The target was a MarR-family DNA-binding transcriptional regulator from Actinomycetes, possibly a single domain of it.

Target sequence: MTSHALAAAVTTLHREAAALYALIGREFGLTTQQAQLLCVLTSDRPSFSELATTLGCDRTNVTGMIDRLERRGLLARERDSEDRRVNRVTATQEGEQLIVRLRERFAESVADRFSRLTPEEHDRLAALATALTPGTAPNSKH

Starting nanobody, numbered sequentially along the chain: EVQLVESGGGLVQAGGSLRLSCVASGITLDLNKQAWYRQPPGNERDWVATISRRRTKYADSVKGRFTVSRDNAKNTLYLQMNSLEPEDTATYYCWDFQSWIWGQGTLVTVSS

In silico complex, binder last:
């Protein structure tokens, strides 16, 4: 019973996040998945496979998103220096500018959508979500 | 509990130099990617420079004048700013890509 309630909550949060990415994507002329890709570009020059895993989509979709973002001058692809079969992605100067604006708008939209939560509830939600992130523990080892 | 604290801002004459610091606690900078951004008065925040392991990138407007670096022993990010111009006047922020955390900012004013 408790696991069913948690599953429903996770489904609700996923739907809310998708709606926020769609909203912000429209403001910047991006699809929902393109906005999500730019918001999660956290690692140094991720491979296409790493992005597919992070986004939960197949590599064909990632390739298409990167092609379009590259044509718009926001991303650039590079071959991996150690494995020529691997392509990696970096943001251009225009991409770096857009990413910061996109993330700020996303954070503002989250604050607005979740305004019914008290500050304490906001902090608890953020802490719980951080604790669930793979490879990250509370108070990680720096 | 992640904190980034910028310092080193101030008033400087055009052509001068300034070194900004960003001290991190709650994270280890060496493991992640960080950036410097700046917000000119009345404008939006602009990207300045990004650093990761052994790689740096710079906005065209600062290339050749600014250098980003890290001191892992002090868990500190630096921005060395040379040949400053009035257009460099802004509040400078450091940013950690993993935690989505900004510092409080440090003001740099470049007078003509």
């Amino acid at each position: 019973m408790t696991s069913h309630a948690l599953a429903a909550a996770v489904t609700t949060l996923h739907r809310e996040a998708a709606a926020l990415y769609a909203l912000i994507g429209r403001e910047f002329g991006l699809t929902t998945q393109q906005a999500q890709l730019l918001c999660v570009l956290t690692s140094d020059r991720p491979s296409f496979s790493e992005l597919a895993t992070t986004l939960g989509c197949d590599r064909t979709n990632v390739t298409g998103m990167i092609d379009r973002l590259e044509r718009r001058g926001l991303l650039a692809r590079e071959r991996d220096s150690e494995d020529r079969r691997v392509n990696r992605v970096t943001a251009t100067q225009e991409g770096e500018q857009l990413i910061v604006r996109l993330r700020e708008r996303f954070a503002e939209s989250v604050a607005d959508r979740f305004s019914r939560l008290t500050p304490e509830e906001h902090d608890r939600l953020a802490a719980l979500a951080t604790a669930l992130t793979p490879g990250t523990a509370p108070n990680s080892k720096h | 509990e992640v904190q980034l604290v910028e310092s080193g801002g101030g008033l400087v004459q055009a052509g001068g130099s300034l070194r900004l610091s960003c001290v991190a606690s709650g994270i280890t900078l060496d493991l992640n990617k960080q950036a410097w951004y700046r917000q000119p008065p009345g404008n939006e925040r602009d990207w300045v420079a990004t650093i990761s392991r052994r790689r740096t990138k710079y906005a065209d407007s600062v290339k050749g004048r600014f250098t980003v670096s890290r001191d892992n022993a002090k868990n500190t990010l630096y921005l060395q700013m040379n040949s400053l111009e009035p257009e460099d006047t802004a509040t400078y922020y450091c940013w950690d890509f993993q935690s989505w955390i900004w510092g409080q900012g440090t003001l740099v004013t470049v007078s003509s």

All structures and effects described here are a structural model's predictions, plausible but not verified by experiment.

The first step changed R to D at position 54, in CDR2. The variant was predicted to bind more tightly than the starting design and became the parent. Neither residue kept steady contact with the target, although the binder's K33 now rested against target T42. Removing a positive charge from an arginine-rich loop may have helped, but the contacts at position 54 did not explain the gain.

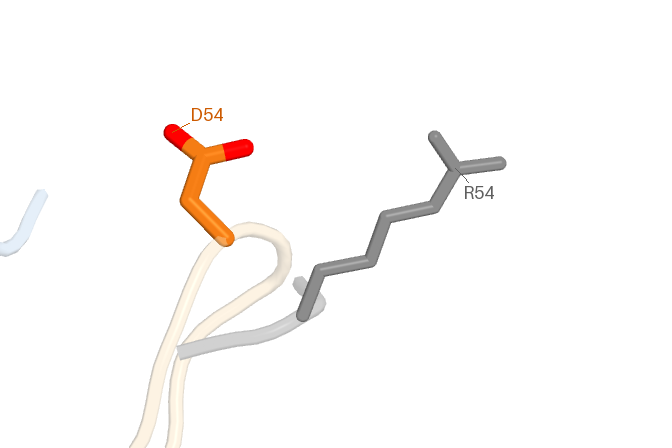
R to D at position 54, with the old binder laid onto the new pose, the old side chain gray and the new one orange; target residues, blue in the close-ups, are too distant to appear here. Throughout, dashed lines are the polar contacts of just the one model drawn; a bond that most other predictions lack is treated as absent in the text.

Changing K to F at position 57, also in CDR2, gave a design predicted to bind more weakly, and the edit was dropped. K57 had formed a salt bridge with target E96 and hydrogen bonds to target T90 and the backbone of A91. The variant could not be placed reliably on the target. A phenyl ring has neither a charge nor a hydrogen-bond donor, so it probably could not serve this polar site.

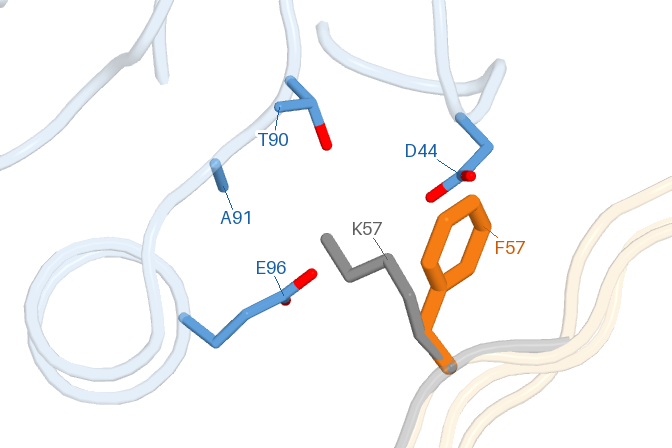
K to F at position 57, with the variant laid onto the parent's pose beside target D44, T90, A91 and E96.

With S to R at position 52, predicted binding was much weaker, and the parent was kept. This CDR2 serine had sat against D44, in a target loop, whereas the variant had no dependable pose. Arginine might seem a natural partner for aspartate, but there may have been too little room for it, and it brought another positive charge near the target's R45.

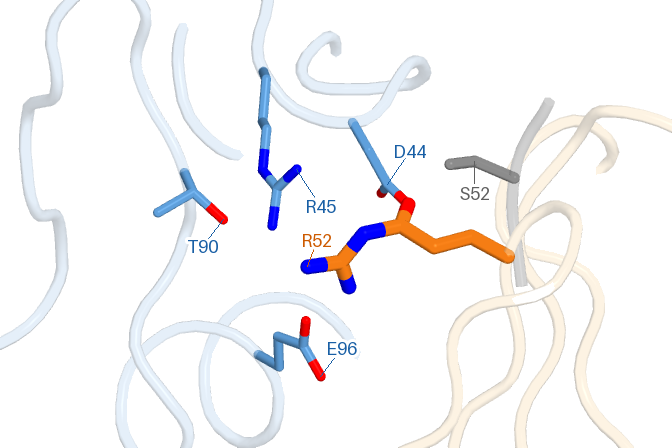
S to R at position 52, with target D44, R45, T90 and E96.

The next step combined L to I at position 31, S to N at position 52 and R to G at position 55. The design was predicted to bind far more weakly and was discarded. In the parent, L31 in CDR1 had no lasting target contact, S52 touched target D44, and R55 lay along target D44 and R45 despite sharing the latter's charge. The variant's placement was uncertain. Crowding at position 52 or lost packing at position 55 could have contributed, but the edits could not be separated.

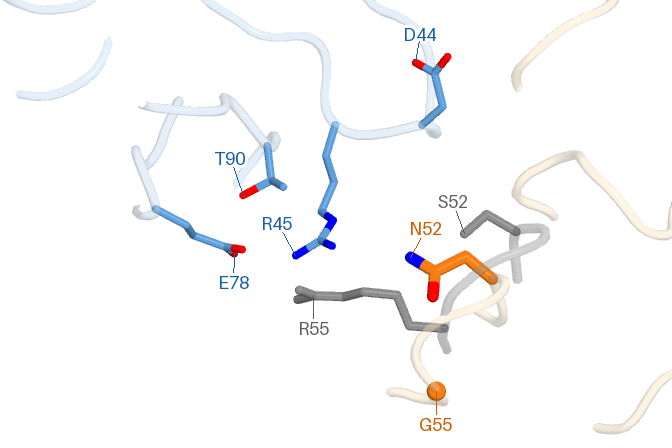
R to G at position 55 and S to N at position 52, with target D44, R45, E78 and T90.

An edit in CDR3, F to Y at position 97, was predicted to tighten binding and was carried forward. F97 had leaned on target R103. Y97 instead lay against target T42, hydrogen-bonded to E96 and made a backbone hydrogen bond with R103. The added hydroxyl probably let the ring reach an acidic partner on the target helix while still packing against the neighbouring loop.

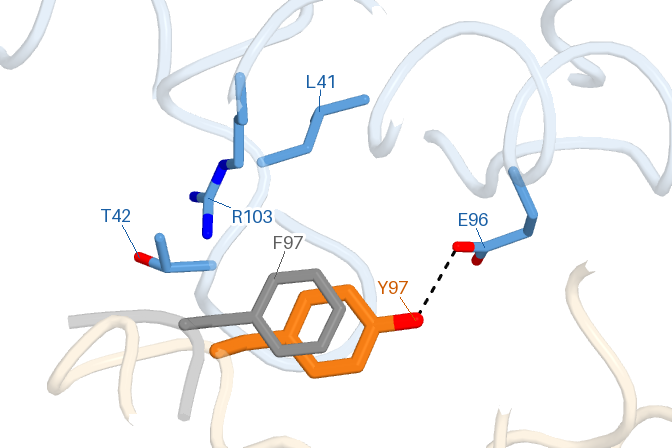
F to Y at position 97, with target L41, T42, E96 and R103.

Replacing W with E at position 100, further along CDR3, left predicted binding about the same, so W100 stayed. The tryptophan had covered target R103 and F106. Glutamate lost F106 but remained against R103 and formed a salt bridge with it. The charge pair may have roughly compensated for the lost aromatic surface.

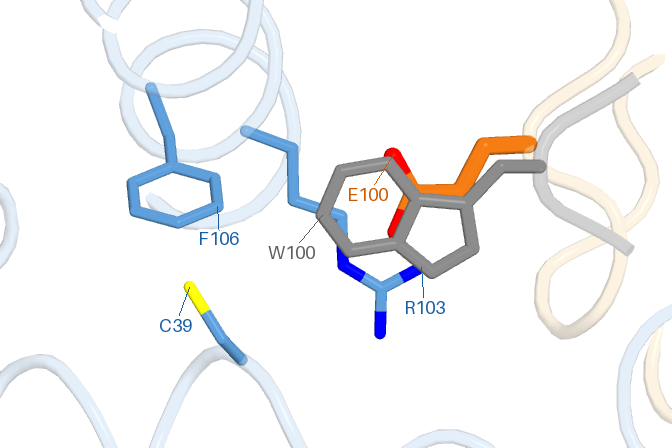
W to E at position 100, with target C39, R103 and F106.

D to N at position 54 likewise made little difference to predicted binding and was not adopted. In this parent, D54 formed a salt bridge with target R45 but also sat near the like-charged target D44. N54 had no persistent contact, so an attraction and a repulsion may have vanished together. This suggested that the first step had owed more to removing arginine than to adding an acid.

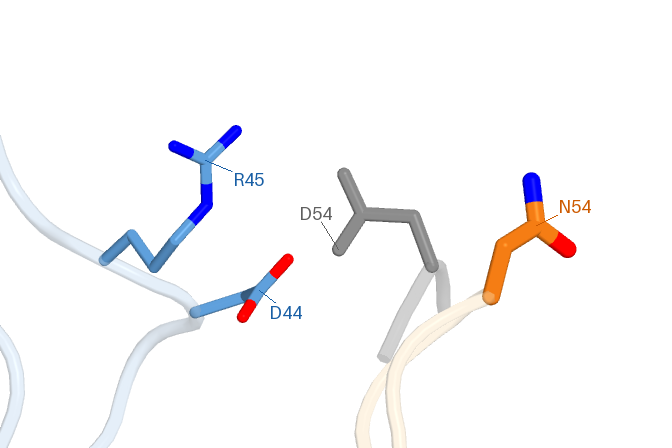
D to N at position 54, with target D44 and R45.

The variant with K to R at position 57 was predicted to bind more tightly and became the parent. Arginine preserved the salt bridge and packing with target E96, as well as the hydrogen bond to the A91 backbone. The hydrogen bond to target T90 passed from this position to the binder's R55, and the binder's Y97 gained packing against E96. The longer, broader guanidinium side chain may have spanned the target's strand and helix more comfortably than lysine.

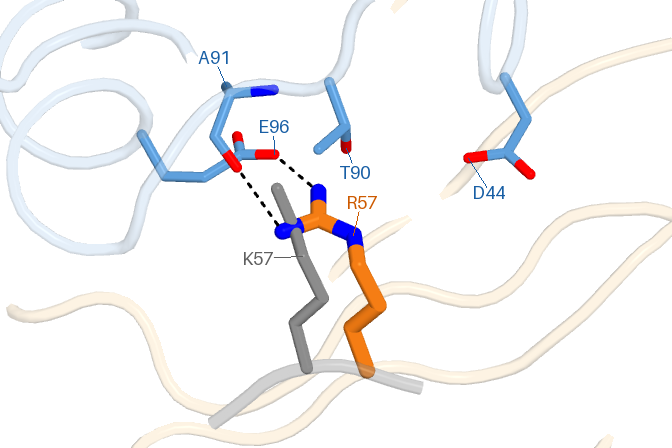
K to R at position 57, with target D44, T90, A91 and E96.

Another step brought together G to R at position 26, R to M at position 57 and Y to N at position 97. Predicted binding became much weaker, and none of the edits was kept. G26 in CDR1 had only grazed target A137, and R26 found no steady partner. M57 lost the contacts with target A91 and E96. N97 hydrogen-bonded to R103 and the backbone of L41 and T42 on the target, but gave up the tyrosine's packing and its bond to E96.

The binder's K33 picked up a salt bridge with E96, while binder R45, D46 and R55 lost their bonds to target E104, Q97 and T90, respectively. Losing the grip of positions 57 and 97 on E96 was a plausible cause, though no single edit could be blamed.

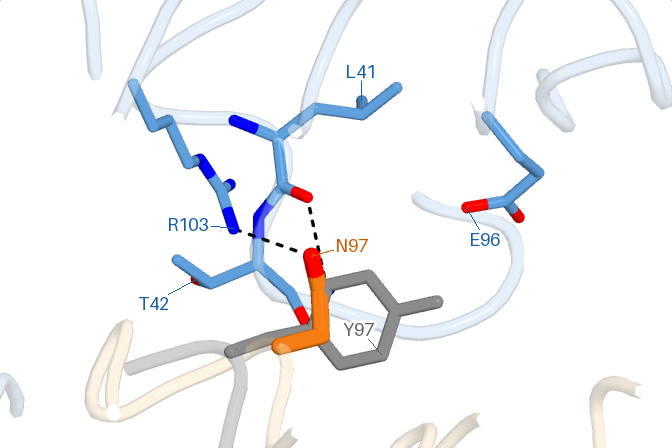
Y to N at position 97, with target L41, T42, E96 and R103.

Reverting Y to F at position 97 was predicted to weaken binding, so tyrosine remained. F97 still touched target T42 and kept the backbone hydrogen bond with R103, but it neither bonded to nor lay against E96. Because the two residues differ only by a hydroxyl, this comparison pointed to that group as the source of tyrosine's advantage.

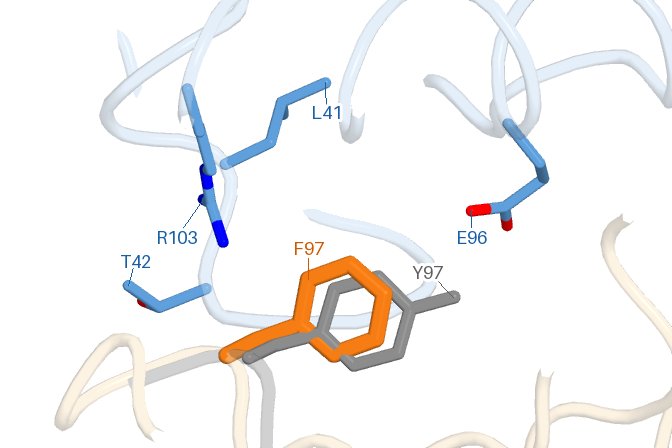
Y to F at position 97, with target L41, T42, E96 and R103.

Y to W at position 97 also gave weaker predicted binding and was set aside. The indole settled against target I99, V100 and R103, retaining the backbone bond with R103 but leaving T42 and E96. Elsewhere, binder K33 formed a salt bridge with target E96, and binder W47 gained contact with target Q97. The extra hydrophobic contact apparently did not replace tyrosine's link between loop and helix.

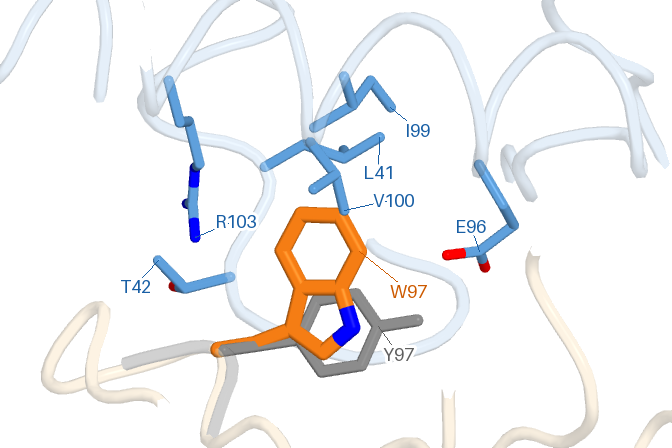
Y to W at position 97, with target L41, T42, E96, I99, V100 and R103.

After D to E at position 30, in CDR1, predicted binding was essentially unchanged, and the parent stood. Neither acid engaged the target steadily. The binder's Y97 lost its packing against target E96, with no evident cost.

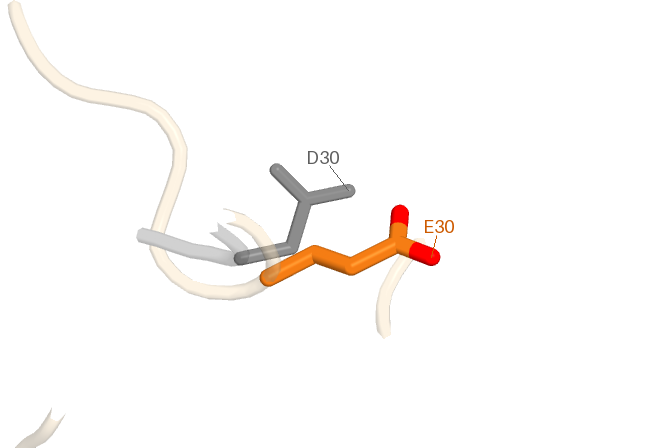
D to E at position 30, with no target residue near enough to be drawn.

The following step joined L to D at position 31, S to G at position 52 and R to S at position 55. This design was predicted to bind more tightly, and all three edits entered the parent. Position 31 remained without a steady contact. S52 had touched and hydrogen-bonded to target D44, which G52 only brushed. R55 had formed a salt bridge with target E78 and a hydrogen bond to T90, but had also pressed its positive charge close to target R45. S55 still lay against R45, without that repulsion, and hydrogen-bonded to D44.

The binder's R53 also gained a backbone hydrogen bond with target D44, and its R57 came to rest on target T90. Smaller side chains may have let CDR2 fit more closely around the target loop, but the gain belonged to the combination. Removing R55 was no guarantee, since the earlier design with G55, N52 and I31 had fared much worse.

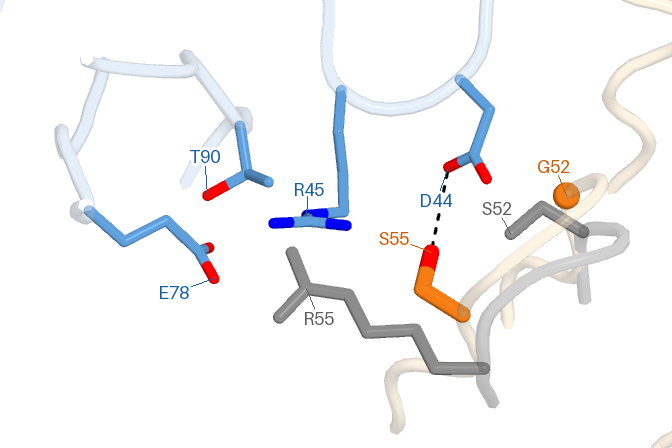
R to S at position 55 and S to G at position 52, with target D44, R45, E78 and T90.

Predicted binding stayed about level with T to I at position 28, which was not retained. This CDR1 position had no stable target contact before or after, so the more hydrophobic side chain probably had nothing to bury against.

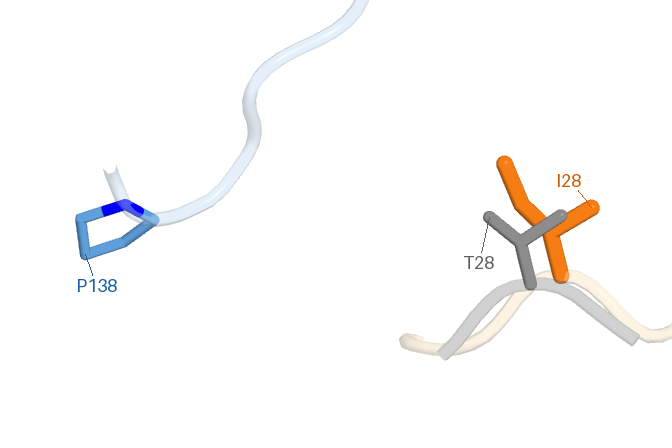
T to I at position 28, with target P138.

T to I at position 28 was then combined with N to H at position 32 and S to T at position 99. The variant was predicted to bind about as tightly as the parent, which remained in place. N32 in CDR1 had made only a glancing contact with target G135, and none of the new residues, including T99 in CDR3, held a steady one. All seemed peripheral to the interface.

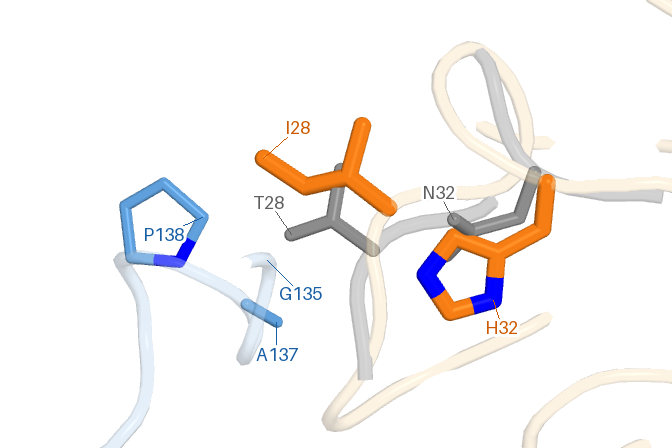
T to I at position 28 and N to H at position 32, with target G135, A137 and P138.

A further step made K to T at position 33, A to D at position 59 and Q to P at position 98. The result was predicted to bind much more weakly and was rejected. K33 in CDR1 had rested on target T42 and S43 and hydrogen-bonded to the backbone of L41 and S43. A59 in CDR2 had skimmed target Q93, and Q98 in CDR3 had lightly touched target T42, T133, P134 and T136.

The variant adopted a different pose, with T33 against target D112, D59 in a salt bridge with target R116, and P98 without steady contact. Losing the lysine's hold, adding a charge or constraining CDR3 with proline could each have disturbed the original fit.

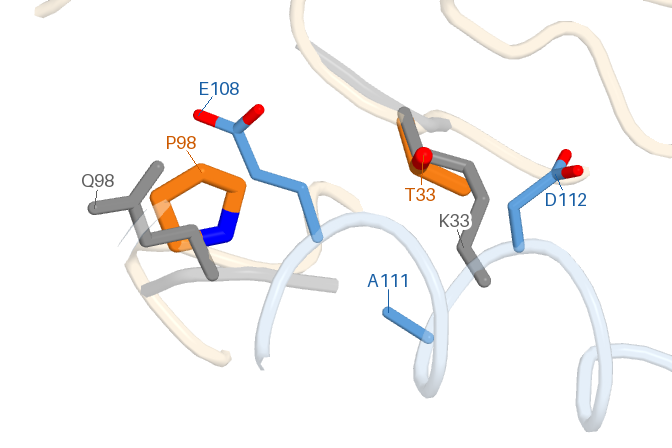
K to T at position 33 and Q to P at position 98, with the old binder laid onto the new pose near target E108, A111 and D112.

The best design overall differed from the start by D31, G52, D54, S55, R57 and Y97. It was predicted to bind much more tightly than the starting nanobody, with moderate confidence in the modelled interface.

Final sequence: EVQLVESGGGLVQAGGSLRLSCVASGITLDDNKQAWYRQPPGNERDWVATIGRDSTRYADSVKGRFTVSRDNAKNTLYLQMNSLEPEDTATYYCWDYQSWIWGQGTLVTVSS

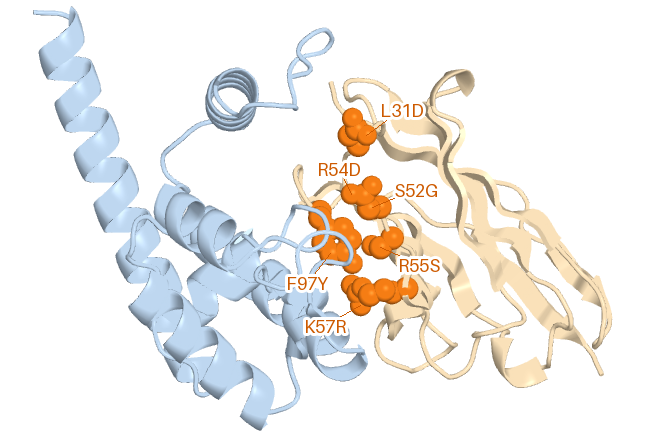
The final complex, with the target pale blue, the binder pale orange and the side chains that differ from the start as orange spheres.

The predictions favored a binder that engaged target E96 through both positions 57 and 97. Position 57 did best with a positive hydrogen-bond donor, arginine ahead of lysine, that also reached the target's A91 backbone. Position 97 did best with tyrosine, its ring against target T42 and its hydroxyl available to E96. Around target D44 and R45, the favored CDR2 had small residues at positions 52 and 55 and aspartate or asparagine at position 54.

The rest of the modelled interface relied on binder K33 at the target's L41 to S43 loop, framework residues Y37, D46, W47, D60 and W102 along the target helix from Q93 to V100, and binder W95 and W100 at target R103. Of these, only position 100 was varied alone, and it tolerated glutamate. The predictions argued against arginine at positions 52 and 54, nonpolar residues at position 57, phenylalanine or tryptophan at position 97, and the combined edits at positions 33, 59 and 98. The edits tried at positions 28, 30, 32 and 99 offered little.